An exposed leucine on a loop marks one end of this site on an EVE domain-containing protein from a Planctomycetota bacterium. The starting binder is a 76-residue minibinder with two helices.

Target sequence: MAEKNHWLFKQEPESFGWKHLVADGSTWWDGVENALACKHLQAIRPHDLIFLYHTGKEKAVVGEMRALSGPAVPPKALAGSKPTVEVAPIRLLPRPVSLAEIKADPLLAGWDLVRLPRLSVLPVSPEQWNRIWELANSNG

Starting binder: ELERLQRRLAELRARRAVLSAQSLVAHERWAEFYGSPEGDRNEAKSMRLEAELKPINAEIREVEKQIRAVEARLAQ

Predicted complex (target, then binder):
């Protein structure tokens, strides 16, 4: 069985964030227009794991989501619309892992979250994924 | 009316496809050459292309809204 891939999605939490996702149960991750972010969306497979990163004042990885689908055109979308993925929440991290902590961590310095700040959908390596969980499970 | 809106949407999507392909290449080169003059040039190019794409994406969203409204009226 193929290993799950890991991703990170950025979202401004005042408009739609973790609490809205939990209340809704799932969402189609629409509104992504950046070409590289769209390319990454097309690579997501069912059951892939996804960090939710809250932008704005929070600037932190806050939770874990799961892809419910591979790329598909959402229900009621017009013919020819770009495919995206449906996601559902799994759990919050034990604590948020801030962008400041991520930038200071030598294992995470080469990650696109740090290098490409305008990119809203990006891959996470297994090493990066594990490191975020290590940080989330520590007091600092 | 519907046919005209659908033709306009196809035109906009074609224009978006051309610019999006260029934007993707620029983003990939920005990442590949990160921290170098070539990386900086590609970052700037990606910003210009995204600025060109912004009004196109907005018009696509508006035309899609209009098509949905017409289809709903015809299905009533």
């Amino acid at each position: 069985m193929a290993e799950k891939n890991h991703w990170l999605f950025k979202q401004e939490p005042e408009s739609f964030g973790w609490k809205h996702l939990v209340a809704d149960g799932s969402t189609w991750w629409d509104g992504v227009e950046n070409a590289l972010a769209c390319k990454h969306l097309q690579a997501i497979r069912p059951h892939d794991l996804i960090f939710l990163y809250h932008t704005g004042k929070e600037k932190a990885v806050v939770g874990e989501m799961r892809a419910l689908s591979g790329p598909a055109v959402p229900p009621k979308a017009l013919a020819g619309s770009k495919p995206t993925v449906e996601v559902a929440p799994i759990r919050l991290l034990p604590r948020p892992v801030s962008l400041a902590e991520i930038k200071a961590d030598p294992l995470l310095a080469g990650w696109d979250l740090v290098r490409l700040p305008r990119l809203s959908v990006l891959p996470v390596s297994p090493e990066q994924w594990n490191r975020i969980w290590e940080l989330a499970n520590s007091n600092g | 009316e519907l046919e005209r809106l659908q033709r306009r949407l196809a035109e906009l999507r074609a224009r978006r496809a051309v610019l999006s392909a260029q934007s993707l290449v620029a983003h990939e080169r920005w990442a590949e050459f990160y921290g170098s003059p070539e990386g900086d040039r590609n970052e700037a190019k990606s910003m210009r292309l995204e600025a060109e794409l912004k009004p196109i994406n907005a018009e696509i969203r508006e035309v899609e809204k209009q098509i949905r409204a017409v289809e709903a009226r015809l299905a009533q």

All structures and outcomes here are a model's predictions, and real binding may differ. Each step alters the baseline, the best design so far, and is compared with it. Changes are always in the binder, and target residues are identified as such.

Q: Binder R13 hydrogen-bonds to the backbone of target A79 and rests on target G80, while binder Y34 lies against target R115. What follows from R to Q at position 13 with Y to W at position 34?

A: The modelled interaction gets much weaker, with no reliable placement of the binder. Glutamine may fall short of the loop, or tryptophan may be too bulky.

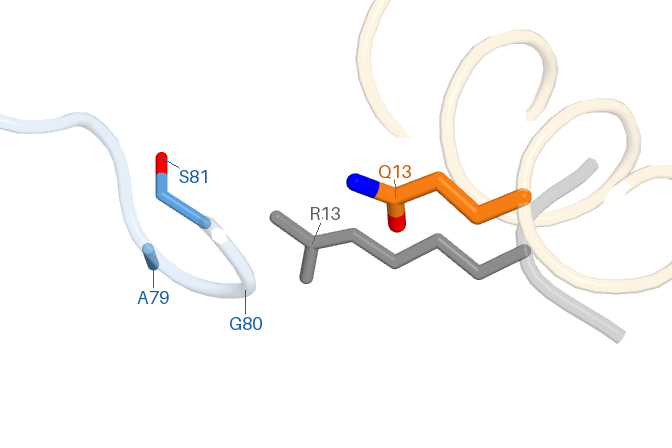
R to Q at position 13 near target A79, G80 and S81, with the old side chain gray, the new one orange and target residues blue. Throughout, dashed lines are the polar contacts of just the one model drawn; the description keeps to bonds found in a majority of the models.

Q: Binder H27 hydrogen-bonds to target N34 and touches both it and L36, and binder N57 rests on target E33. How does H to Q at position 27 fare alongside N to R at position 57?

A: It is far inferior by the score. The binding position becomes uncertain, and either change could be responsible.

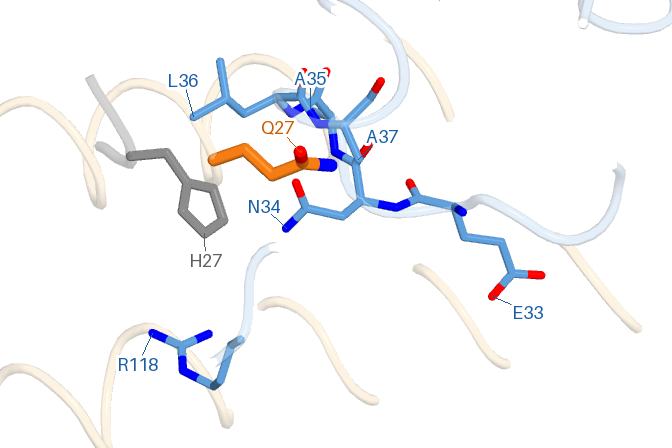
H to Q at position 27, overlaid on the baseline pose near target N34 and L36.

Q: Binder R16 sits near the like-charged target K82, and binder E64 touches target L78. What about R to K at position 16 with E to D at position 64?

A: The modelled interaction gets much weaker, and no dependable pose emerges. Both changes preserve charge, so side-chain reach or shape may matter.

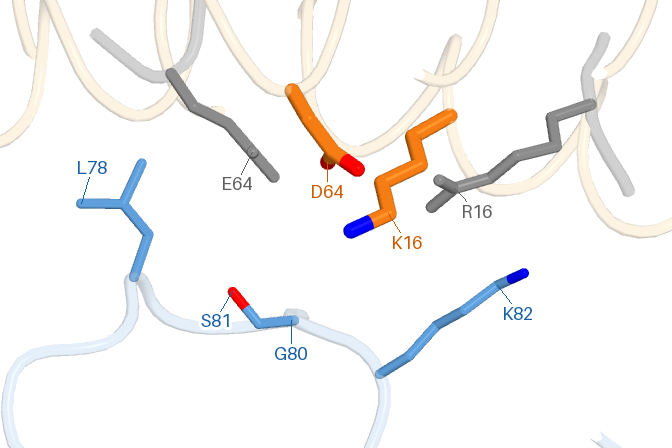
R to K at position 16 and E to D at position 64, overlaid on the baseline pose near target L78 and K82.

Q: Binder A31 touches target L116 and makes a backbone hydrogen bond to target R115. What if A to Q at position 31 accompanies H to Q at position 27, the histidine against target N34 and L36?

A: This design is far superior by the score and becomes the baseline. Q27 keeps the hydrogen bond to target N34 and the contact with L36. Q31 touches target L36 and L116 and hydrogen-bonds to D112, plausibly filling space that alanine leaves empty, though neither change is tested alone.

Elsewhere, binder E50 gains contact with target N34 and a hydrogen bond to the A35 backbone, while binder S46 loses its bond to target R118.

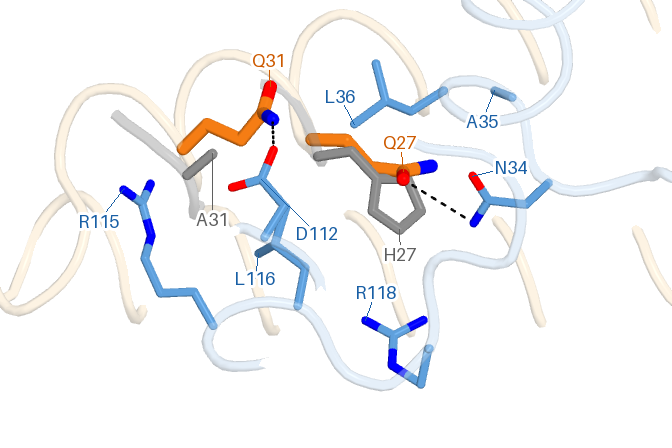
H to Q at position 27 and A to Q at position 31, near target N34, L36, D112 and L116.

Q: Binder S20 only grazes target A35, and binder R68 lies on target L78. What comes of S to D at position 20 with R to L at position 68?

A: The modelled interaction gets stronger, and both changes join the baseline. D20 rests on target A35 and forms a salt bridge with K82, while L68 offers target L78 a nonpolar partner. Either could help. Binder S46 and E50 also return to their original bonds with the target.

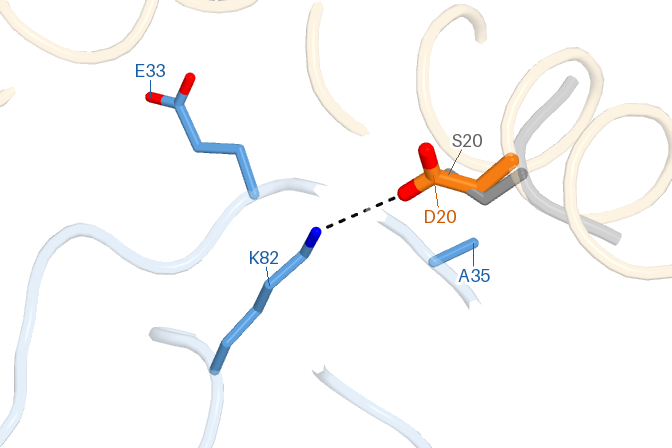
S to D at position 20, near target A35 and K82.

Q: Binder N57 meets target E33, and binder L68 meets target L78. How do N to L at position 57 and L to M at position 68 work together?

A: The pair is far inferior by the score, with no trustworthy pose. Leucine may suit the acidic target residue poorly, but the methionine could also contribute.

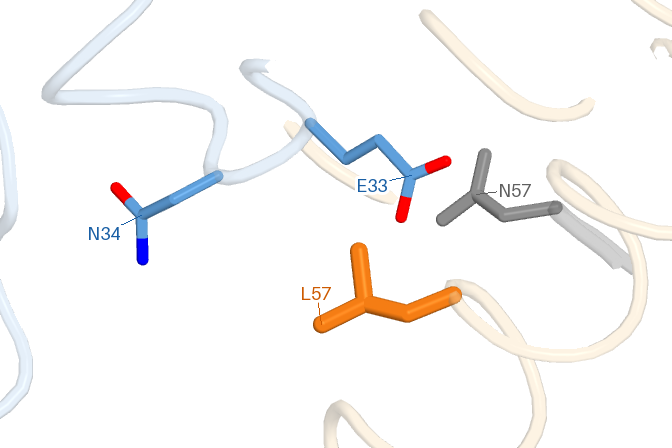
N to L at position 57, overlaid on the baseline pose near target E33 and N34.

Q: Binder R13 still contacts target A79 and G80, and binder Y34 target R115. What does R to Q at position 13 do with Y to K at position 34?

A: The modelled interaction gets much weaker. Q13 makes no lasting target contact, and K34 touches target R115 but brings a like charge beside it. Lost anchoring and repulsion are both plausible causes.

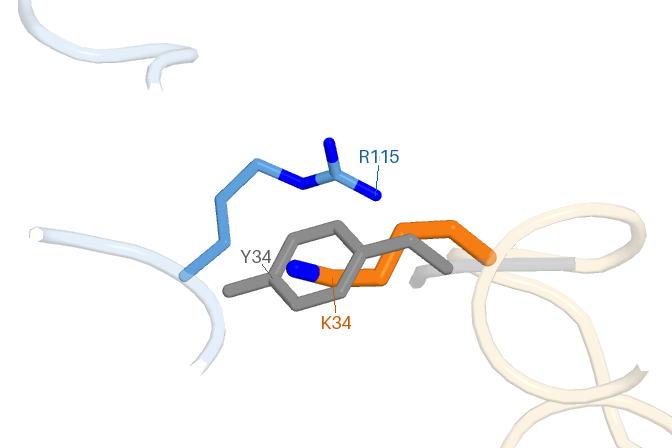
Y to K at position 34, beside target R115.

Q: Binder R16 lies against target K82, positive beside positive. What is the effect of R to E at position 16?

A: By the score it is inferior, although E16 forms a salt bridge with target K82. Arginine's packing against that lysine may be worth more than the new charge pair, particularly as binder D20 already supplies one.

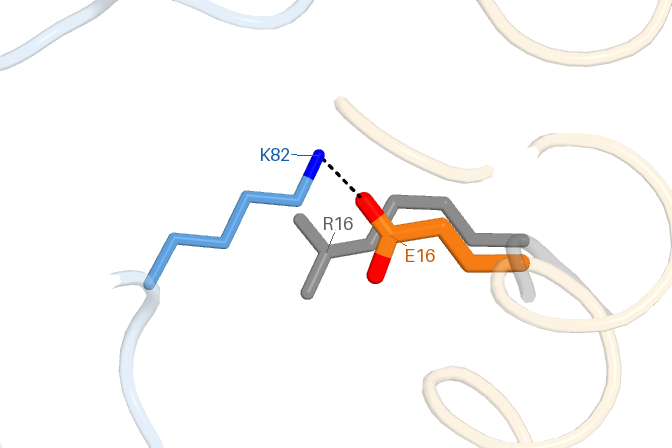
R to E at position 16, beside target K82.

Q: Binder E50 hydrogen-bonds to target N34 and pairs with target R118, while binder E71 hardly reaches target L78. What happens with E to R at position 50 and E to R at position 71?

A: The modelled interaction gets much weaker, and the binder's placement is unclear. A positive charge facing target R118 is the likelier cause, though it is not isolated.

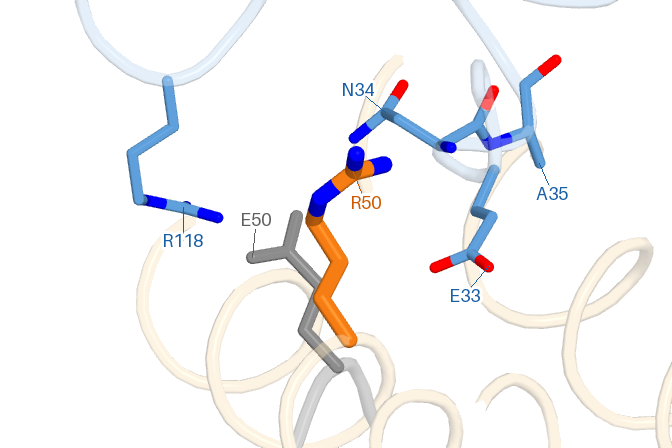
E to R at position 50, overlaid on the baseline pose near target N34 and R118.

Q: Binder N57 rests on target E33. How does N to G at position 57 fare alone?

A: It is far inferior by the score and yields no convincing pose. Glycine removes the side chain and tends to loosen helices, and either effect could matter.

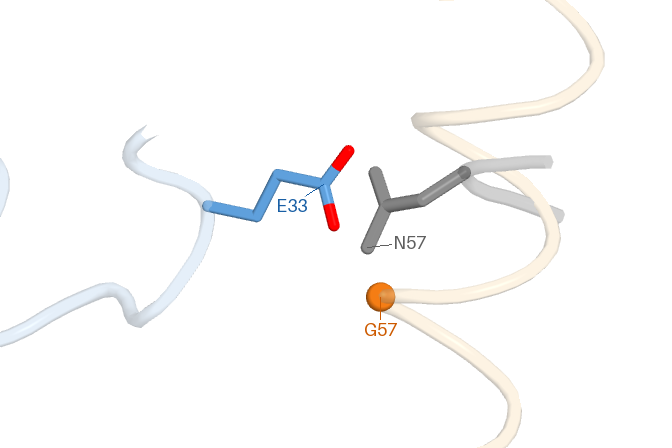
N to G at position 57, overlaid on the baseline pose near target E33.

Q: Binder E28 forms a salt bridge with target K39, and binder R61 forms one with target E33. What follows from E to Q at position 28 with R to V at position 61?

A: The modelled interaction gets much weaker, leaving the pose in doubt. Neither replacement is charged, which suggests that at least one of these bridges matters.

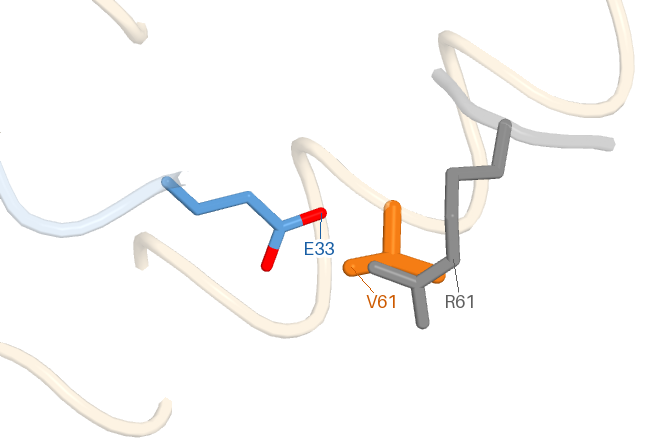
R to V at position 61, overlaid on the baseline pose near target E33.

Q: Binder D20 touches target A35 and pairs with K82, while binder L68 lies on target L78. What about D to N at position 20 with L to E at position 68?

A: The result is inferior by the score. N20 still touches target A35 but lacks the salt bridge, and E68 still touches target L78 but puts a charge against it. Either could account for the decline.

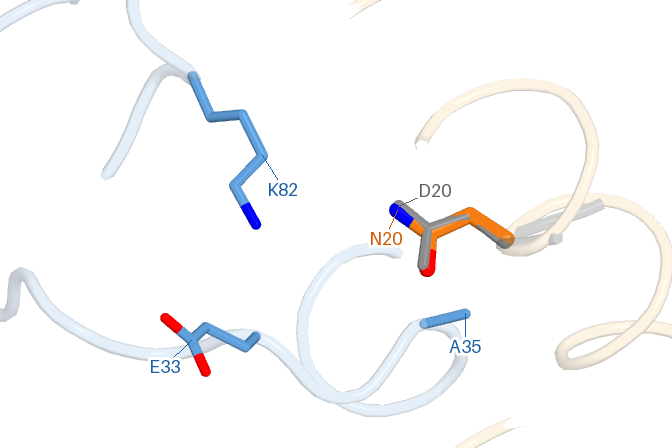
D to N at position 20, near target A35 and K82.

Q: Binder N57 touches the negatively charged target E33. What does N to R at position 57 do by itself?

A: The modelled interaction gets much weaker, and no credible pose appears despite the complementary charges. With leucine and glycine also faring poorly, asparagine's compact, polar shape may be what suits this spot.

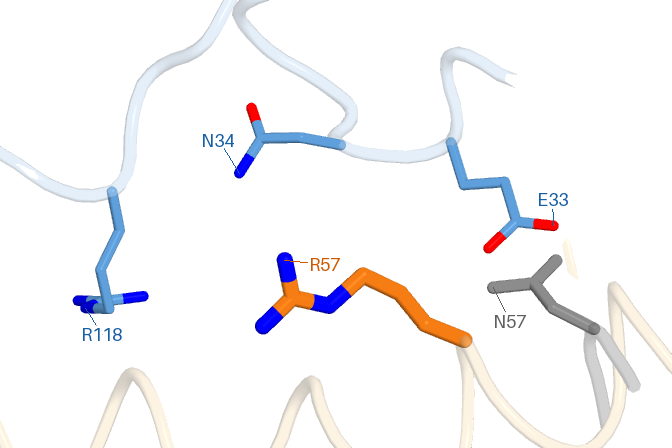
N to R at position 57, overlaid on the baseline pose near target E33, N34 and R118.

Q: Binder L24 nestles against target A35, L36 and K39. What comes of L to Y at position 24?

A: This variant is far inferior by the score. Y24 touches the same residues, but binder E28 loses its salt bridge with target K39. The larger ring may crowd that pair apart.

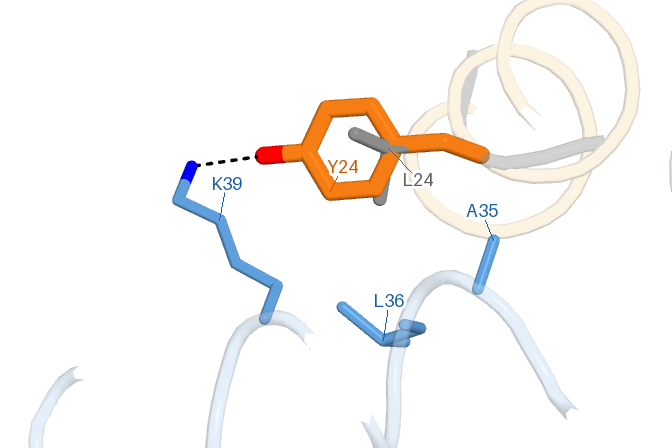
L to Y at position 24, near target A35, L36 and K39.

Q: Binder N57 and E64 touch target E33 and L78, respectively. How does N to I at position 57 fare with E to Q at position 64?

A: The modelled interaction gets much weaker, without a reliable pose. This fits a preference for asparagine at position 57, although the lost charge at position 64 could contribute.

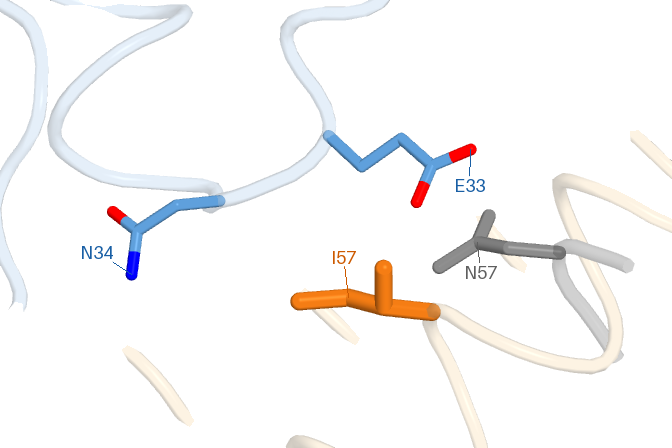
N to I at position 57, overlaid on the baseline pose near target E33 and N34.

Q: Binder Q27 hydrogen-bonds to target N34 and touches L36, while binder E64 meets target L78. What happens with Q to R at position 27 and E to V at position 64?

A: By the score the design is far inferior, and its placement is uncertain. Arginine may be too long for this spot, or valine, a poorer helix former, may be to blame.

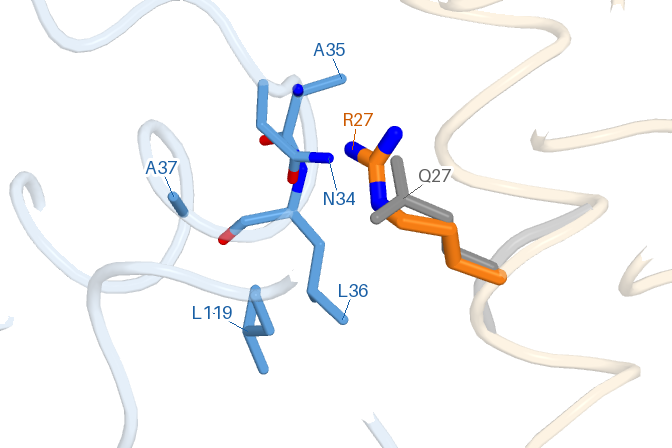
Q to R at position 27, overlaid on the baseline pose near target N34 and L36.

Q: Binder W30 lies against target L116 and R118. What is the effect of W to H at position 30?

A: The modelled interaction gets stronger, and the change is kept. H30 retains contact with target L116 but no longer lies against R118. The contacts alone do not explain the gain.

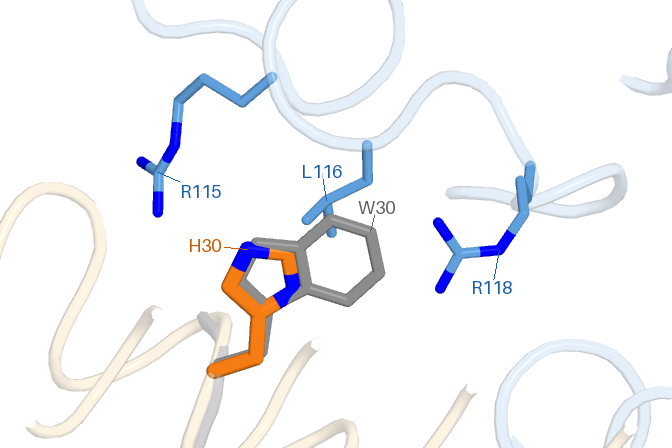
W to H at position 30, near target L116 and R118.

That design is the best overall. It carries D20, Q27, H30, Q31 and L68, is far superior to the start by the score, and has a confidently predicted interface.

Final binder: ELERLQRRLAELRARRAVLDAQSLVAQERHQEFYGSPEGDRNEAKSMRLEAELKPINAEIREVEKQILAVEARLAQ

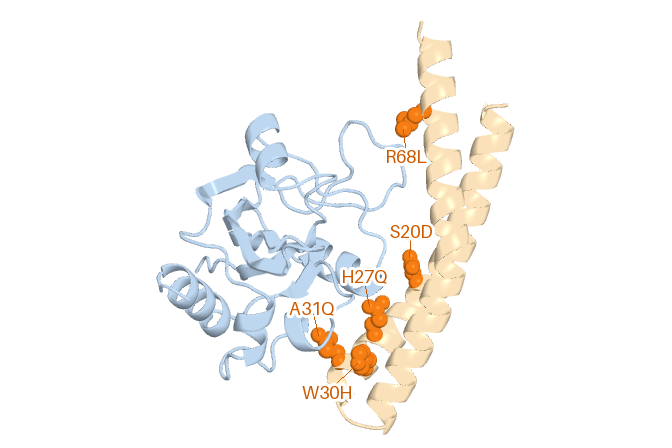
The final complex, with the target pale blue, the binder pale orange and side chains that differ from the start as orange spheres.

On the binder's first helix, the predictions favor leucine at position 24 against target A35 and L36, with Q27 bonding to target N34 and Q31 reaching target D112 and L116. Histidine is preferred to tryptophan at position 30. The favored design also meets the target's positive charges with acids, pairing binder D20, E28 and E50 with target K82, K39 and R118, respectively.

Binder R13 and R16 hold the target's loop from A79 to K82, and binder Y34 covers target R115. On the second helix, binder N57 and R61 face target E33, while binder E64, I67 and L68 surround target L78. Many of these preferences rest on paired changes and remain tentative. The clearest predicted warnings are against tyrosine at position 24, glutamate at position 16, and replacing the asparagine at position 57.